# Editing a minibinder against a Bacteroidota cyclic nucleotide-binding protein

The binder covers a mostly helical surface on a cyclic nucleotide-binding domain-containing protein from Bacteroidota, where nonpolar side chains lie among polar and charged ones. It meets this surface with two helices and the loop between them.

Target sequence: MFSEVLKRTGQYSDGDILLFEQEVKLRKVPKGELLLREGEIARSIFFIKKGAIYQCGPKPGAEKNIIDLHTENDWVLNHKSFISQSPSESIIVAFTESDVLEISIESIHDLINRSPAFLQLNRIIEQATSRLYFFDHSLTPLQKYQYLFENKPQLIQTFPLKFIAGFLKITPETLSRVREKFVKSKSSS

Starting binder: MPEEIKNFLKGFSKPLTDEIIRELLRQFLKYIGIEYGIVENEDEIEEVVEEYFEEAKKFLEENQ

Co-folded model of the target and the binder:
């Protein structure tokens, strides 16, 4: 289980896998619990084994300030705060009761000291930053919805309309119209 | 050397090779260096890595 999560970032020896397993912590997170608080330094990153988690701005009305939405088998982090070890301008919240694998920056430092293979863990950061940049800057709102519908339907099935609309940066009314168009299109095909 | 880089490098408990120190600086600059104004663009990364390398090495030795 842990080895499969690790091997997504690169190649590791059996010894490296055992070291990783010693550092990763299993954590149950109740619905609504904060994994990262406003102004807190992000000292850990999280992998979702089960559940759903979102990242948003700290202001009331979380669905208007959605930064990212996550379900099972996704990494969750505030990369800016984590890498720079500076205060976060976002929060990370469990949308449902969730089971996560947590690894701290201290543990990552210890792993790199023991084996330079763990420099490959940067792929988690690289993939997260590249994905966010691509999604936010390369796609129109309609293209974003089509991408979610075709590749991540679990997000649409898990999060309320207002959260999806916030993530796509469109109004709930516009999202309703976009969904109706896709339903009619699939029925006609 | 900016405080953000020092914060990133804190916590290593054992000596690192020169190549690993350079790679860590490279990773930091690639992912957030532009955002914090430390580099203007990715083309500057190697120059800035070498600019900070000796200071980073000294910082790591003093904090272990």

The target's site comprises His79 to Ser86, Ile105 to Asn113, and Pro116 to Thr129. Residues numbered below these belong to the binder. All structures and binding outcomes here are computed, and none has been measured. Each step edits the running best, initially the starting binder, and is compared with it.

## Step 1: Glu4→Met, Ile32→Leu

Glu4, in the binder's first helix, rests on target Ser84. Ile32, in the second, lies against Ile83 and Ser84. What do methionine and leucine do here?

Prediction: The variant ranks lower and is set aside. Met4 only grazes Ser84, and Leu32 trades Ser84 for Lys80. Binder Tyr36 loses its hydrogen bonds to Ser84 and Ser86, and Phe8 its backbone bond to His109. These polar losses may explain the drop.

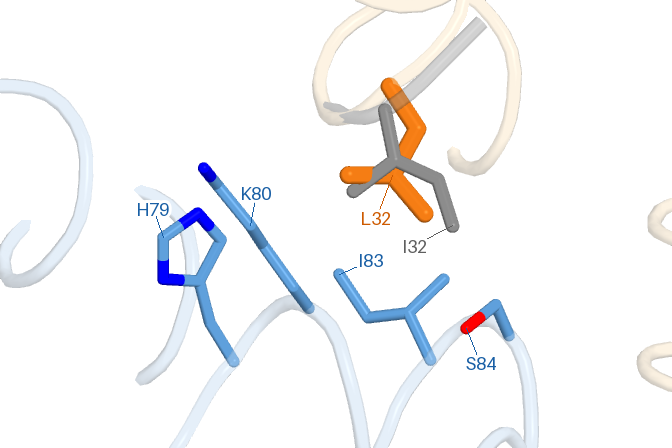
Ile32→Leu beside His79, Lys80, Ile83 and Ser84, with the old side chain gray, the new one orange and target residues blue. Each close-up shows one of several predicted models, with close polar atoms joined by dashes; the text follows the consensus of the predictions, so the two can differ.

## Step 2: Asn7→Tyr, Phe12→Ser, Glu35→Gln

Asn7 brushes target Ser84 and Gln85, the loop's Phe12 packs against His109 and Ile112, and Glu35 forms a salt bridge with Lys80. How does this combination fare?

Prediction: It ranks far lower, with no reliable placement on the target, and is dropped. Serine cannot fill a ring's space and glutamine has no charge to pair with lysine, so either could contribute.

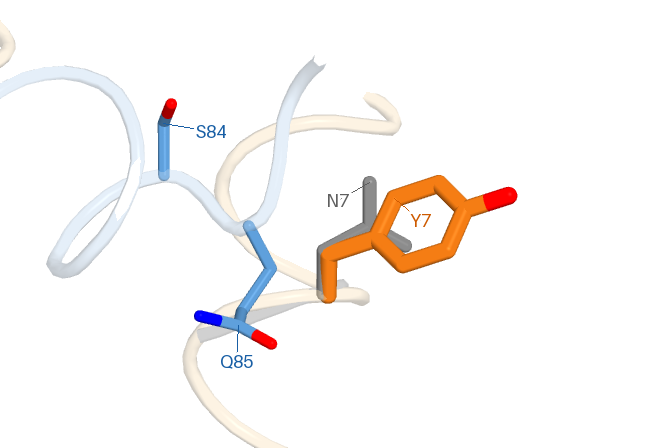
Asn7→Tyr near target Ser84 and Gln85, overlaid on the earlier design's pose.

## Step 3: Asn7→Ala, Lys14→Arg

Asn7 lightly touches target Ser84 and Gln85. Lys14, in the loop, leans on Asn113 and hydrogen-bonds to it through its own backbone. What follows from shortening one and enlarging the other?

Prediction: The variant scores far below the running best and is discarded, its pose uncertain. Arginine keeps both charge and backbone, so the earlier contacts do not explain so large a fall.

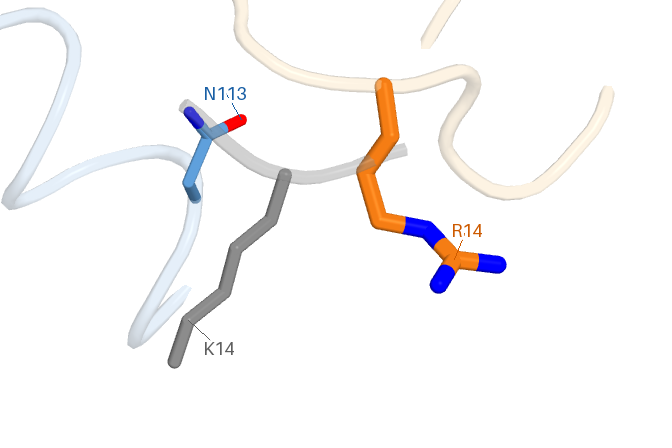
Lys14→Arg beside target Asn113.

## Step 4: Phe28→Asn, Tyr31→Phe, Glu35→Asp

In the second helix, Phe28 covers target Ile83 and Ser84. Tyr31 lies against Ile83, Asn122, Ile125 and Glu126, hydrogen-bonding to Asn122, and Glu35 pairs with Lys80. What happens when all three shrink?

Prediction: The modelled interface improves, making this the running best. Phe31 keeps the tyrosine's packing without its hydrogen bond, Asp35 keeps the salt bridge, and Asn28 only skims Ile83. Binder Phe8 now reaches Ile105. Smaller side chains may let the helices settle better, though no single edit can be credited.

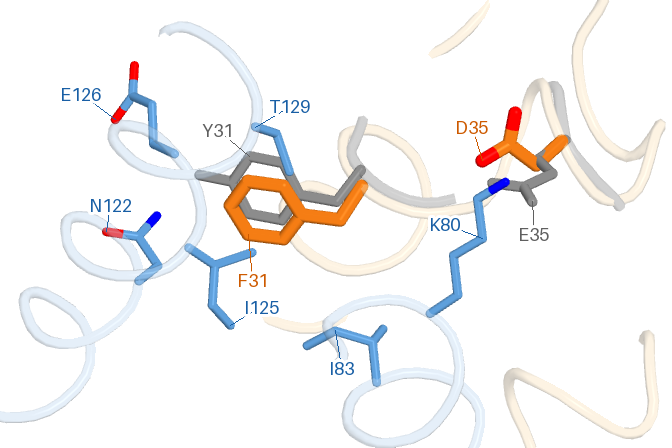
Tyr31→Phe and Glu35→Asp with target Lys80, Ile83, Asn122, Ile125, Glu126 and Thr129.

## Step 5: Glu4→Arg, Phe31→Met, Asp35→Leu

Glu4 touches target Ser84, Phe31 sits among Ile83, Asn122, Ile125 and Glu126, and Asp35 pairs with Lys80. How does replacing both acids and the ring compare?

Prediction: The edits are predicted to impair binding and are not kept. Arg4 still meets Ser84, but Met31 misses Glu126, and Leu35 touches Lys80 without a salt bridge. Binder Tyr36 loses its hydrogen bond to Ser84. Together these losses probably outweigh a backbone bond gained between binder Ser13 and Asn113.

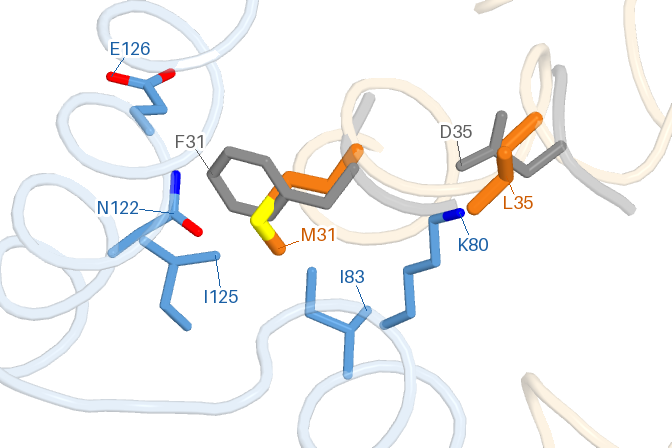
Phe31→Met and Asp35→Leu with target Lys80, Ile83, Asn122, Ile125 and Glu126.

## Step 6: Ile20→Met, Leu24→Ile

Early in the second helix, Ile20 contacts target Pro116 and Leu119, and Leu24 also meets Leu119. Does reshaping these nonpolar side chains matter?

Prediction: The variant ranks higher and becomes the running best. Met20 keeps Pro116 and exchanges Leu119 for Ile112, while Ile24 stays on Leu119. Binder Phe8 gains packing against His109, and Asn28 against Ile83. Flexible methionine plausibly fits this nonpolar patch better, although its effect is not isolated.

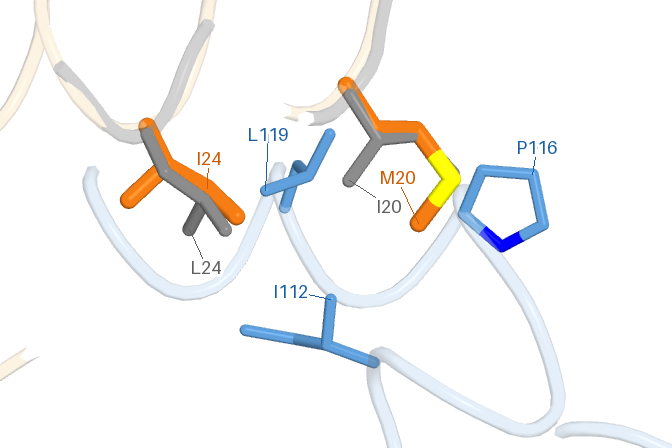
Ile20→Met and Leu24→Ile with target Ile112, Pro116 and Leu119.

## Step 7: Gly11→Val, Ser13→Met, Ile32→Tyr

Gly11, late in the first helix, grazes target His109, and the loop's Ser13 grazes Asn113. Ile32 now contacts Lys80, Ile83 and Ser84. What does added bulk do?

Prediction: The design ranks far lower, finds no dependable pose and is abandoned. Crowding is a possible cause, and valine also restricts the backbone much more than glycine does.

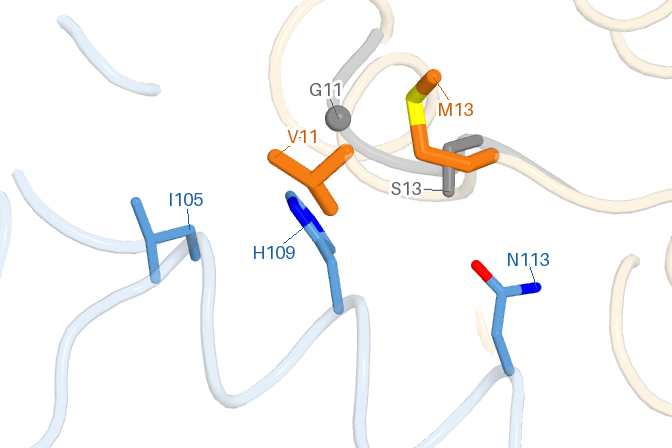
Gly11→Val and Ser13→Met near target Ile105, His109 and Asn113, overlaid on the earlier design's pose.

## Step 8: Glu4→Gln, Glu23→Phe, Asn28→Leu

Glu4 lies on target Ser84, Glu23 on Leu119 and Asn28 on Ile83. How does the binder fare with two charges removed and a more nonpolar second helix?

Prediction: It scores above the running best and replaces it. Phe23 spans Leu119 and Asn122, Gln4 stays on Ser84, and Leu28 hardly reaches Ile83. Binder Gln27 switches its hydrogen bond from the Leu119 backbone to Asn122, Met20 moves from Ile112 to Leu119, and Tyr36 gains Lys80. A ring likely suits leucine better than an acid does, but the edits share the credit.

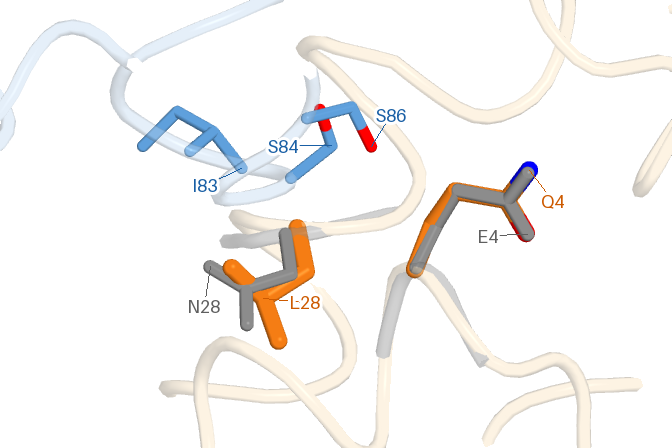
Glu4→Gln and Asn28→Leu with target Ile83, Ser84 and Ser86.

## Step 9: Asn7→His, Phe12→Ser, Gln27→Asn

Asn7 now hydrogen-bonds to the backbone of target Ser84. Phe12 covers His109 and Ile112, and Gln27 rests on and bonds to Asn122. What comes of these three edits?

Prediction: The variant falls far below the running best, cannot be placed with confidence and is dropped. As in step 2, losing the loop's ring may remove an anchor, though both altered hydrogen-bonding residues could also matter.

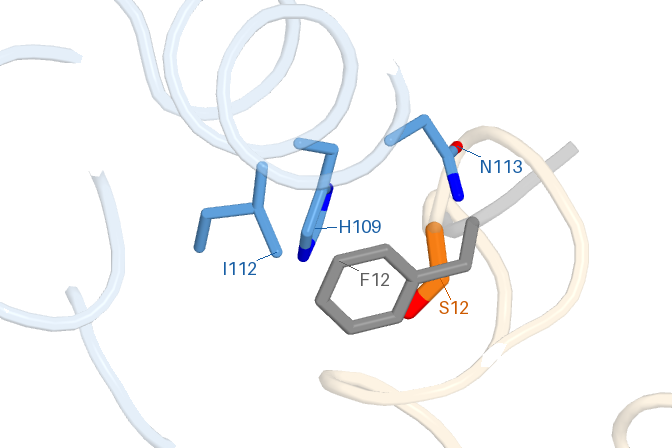
Phe12→Ser near target His109, Ile112 and Asn113, overlaid on the earlier design's pose.

## Step 10: Phe12→Asp, Leu16→Gln

Phe12 lies against target His109 and Ile112, while Leu16 just reaches Ile112 and Asn113. What does a more polar loop do?

Prediction: It ranks far lower, with no trustworthy pose, and is not kept. Aspartate, like serine, offers Ile112 little nonpolar surface. That fits an anchoring role for Phe12, although it is never edited alone.

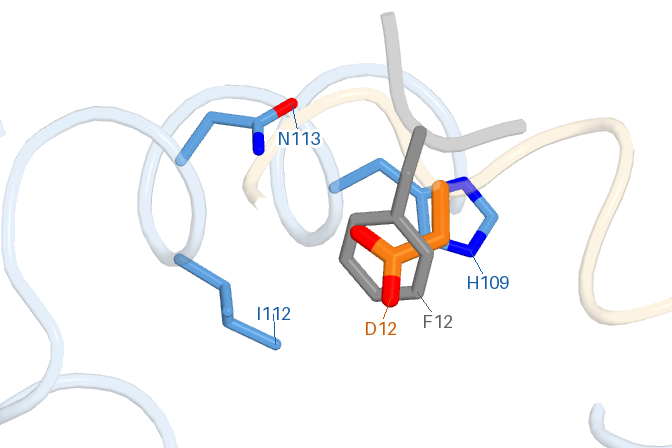
Phe12→Asp near target His109, Ile112 and Asn113, overlaid on the earlier design's pose.

## Step 11: Ile24→Ala, Phe31→Tyr, Ile32→Leu

Ile24 meets target Leu119. Phe31 contacts Asn122, Ile125 and Glu126, with a backbone hydrogen bond to His79, and Ile32 covers Ile83 and Ser84. How do these edits compare?

Prediction: They are predicted to impair binding severely and are discarded, leaving the pose unresolved. Tyr31 and Leu32 both appear in earlier designs that hold a pose, so suspicion falls on the gap alanine may leave beside Leu119, or on the combination.

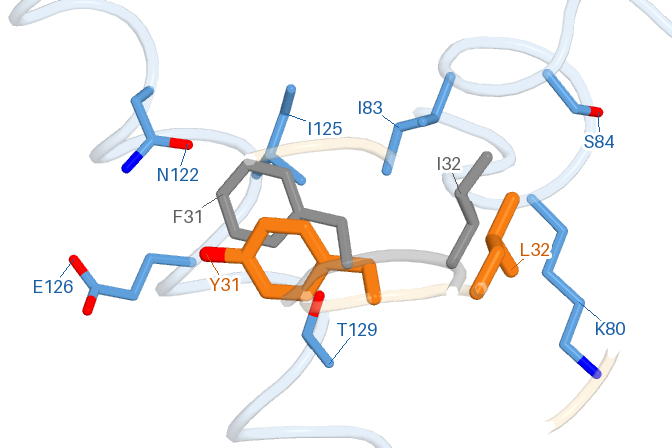
Phe31→Tyr and Ile32→Leu with target Lys80, Ile83, Ser84, Asn122, Ile125, Glu126 and Thr129.

## Step 12: Ser13→Leu, Leu16→Ala, Phe23→Leu

Ser13 bonds through its backbone to target Asn113, Leu16 brushes Ile112 and Asn113, and Phe23 spans Leu119 and Asn122. What happens when one grows and two shrink?

Prediction: The variant scores far below the running best, lacks a credible pose and is set aside. Position 23 holds glutamate in earlier designs that dock, so losing its ring seems an incomplete explanation. The loop edits may disturb the shape presented to Asn113.

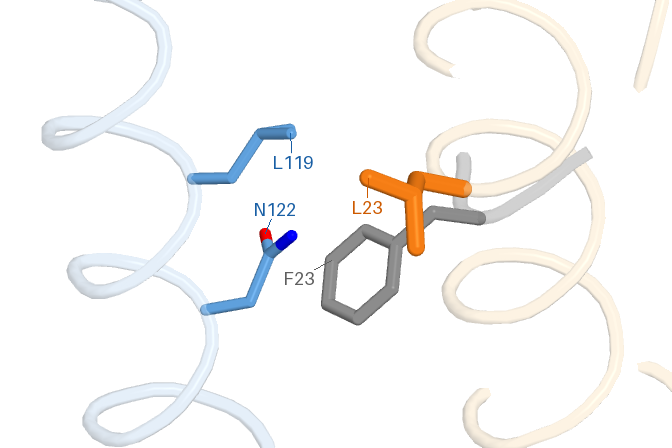
Phe23→Leu beside target Leu119 and Asn122.

## Step 13: Gln27→Asp, Phe31→Ile

Gln27 hydrogen-bonds to target Asn122. One turn along, Phe31 contacts Asn122, Ile125 and Glu126, and its backbone bonds to His79. What do an acid and a branched side chain bring?

Prediction: The modelled interface deteriorates, and the running best stands. Asp27 keeps the hydrogen bond but puts negative charge near Glu126. Ile31 gains Ile83 while losing Asn122 and His79. Binder Phe23 also leaves Asn122, and Ile32 leaves Ser84. Repulsion and thinner packing probably both contribute.

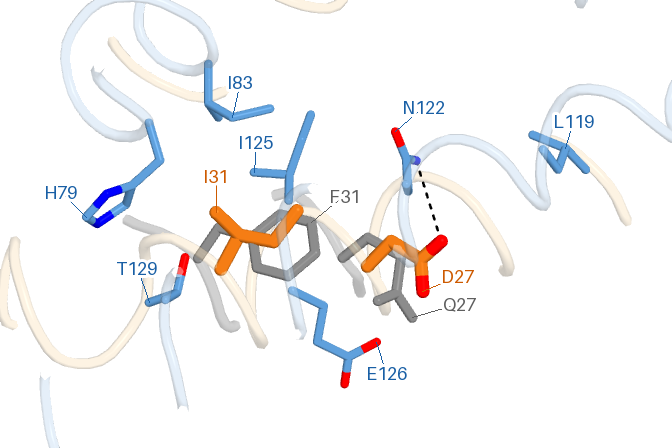
Phe31→Ile and Gln27→Asp with target His79, Ile83, Leu119, Asn122, Ile125, Glu126 and Thr129.

## Step 14: Gln4→Asn, Phe8→His, Ile32→Met

Gln4 touches target Ser84, and Ile32 contacts Ile83 and Ser84. Phe8 sits among Ile83, Ile105 and His109, its backbone bonded to His109. How do these related side chains perform?

Prediction: The design ranks far lower, with no convincing placement, and is dropped. Histidine is smaller and more polar than phenylalanine and may suit the target's isoleucines poorly, though the other edits cannot be excluded.

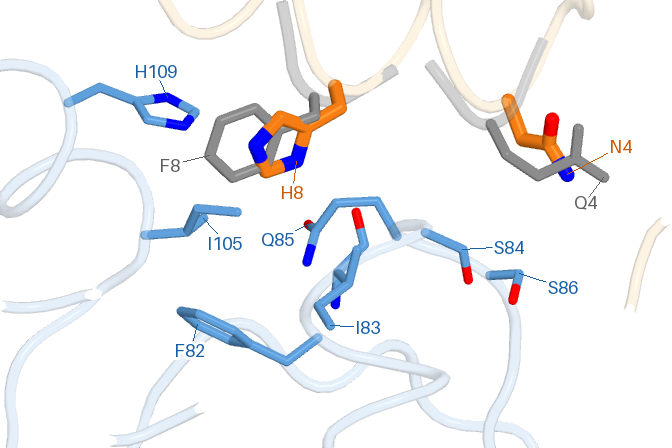
Phe8→His and Gln4→Asn with target Phe82, Ile83, Ser84, Gln85, Ser86, Ile105 and His109.

## Step 15: Leu16→Met, Leu28→Tyr, Tyr36→Phe

Leu16 grazes target Ile112 and Asn113, and Leu28 grazes Ile83. Tyr36 lies against Lys80 and Ser84, hydrogen-bonding to the serine. What is the combined effect?

Prediction: The variant scores far below the running best and is not kept, its pose in doubt. Phe36 lacks the hydroxyl that can bond to Ser84, a plausible cost. The starting binder accommodates a ring at 28, so bulk there is a less certain cause.

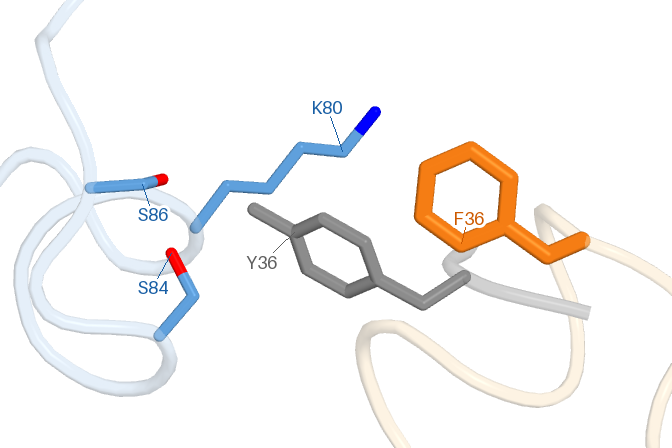
Tyr36→Phe beside target Lys80, Ser84 and Ser86.

## The resulting design

The best design comes from step 8 and ranks far higher than the start, with a confidently predicted interface. It carries Glu4→Gln, Ile20→Met, Glu23→Phe, Leu24→Ile, Phe28→Leu, Tyr31→Phe and Glu35→Asp.

Final binder: MPEQIKNFLKGFSKPLTDEMIRFILRQLLKFIGIDYGIVENEDEIEEVVEEYFEEAKKFLEENQ

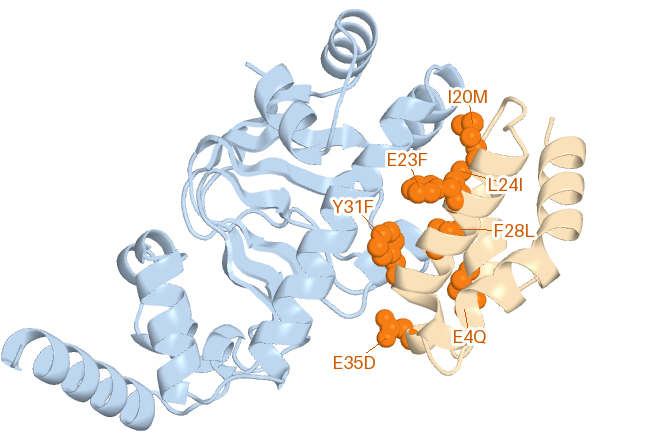
The whole final complex, with the target pale blue, the binder pale orange and side chains that differ from the start as orange spheres.

## What this target wants from a binder

The predictions favor phenylalanine at binder position 8 against target Ile83, Ile105 and His109, at 12 against His109 and Ile112, and at 31 against Asn122, Ile125 and Glu126. They favor nonpolar cover for Pro116 and Leu119 from Met20, Phe23 and Ile24, and isoleucine at 32 over Ile83 and Ser84.

Polar partners complete the modelled interface. Binder Asn7 and Tyr36 hydrogen-bond to Ser84, Gln27 bonds to Asn122, and the backbone at 13 and 14 holds Asn113. Lys30 pairs with Glu126, and Asp35 lies against Lys80, though without a salt bridge in the final model.

The predictions disfavor polar replacements at 8 and 12, nonaromatic ones at 31, alanine at 24, an acid at 27, and loss of the acid at 35 or the hydroxyl at 36. Every variant with an edited loop also ranks far lower. Because edits always come in groups, each preference remains an inference.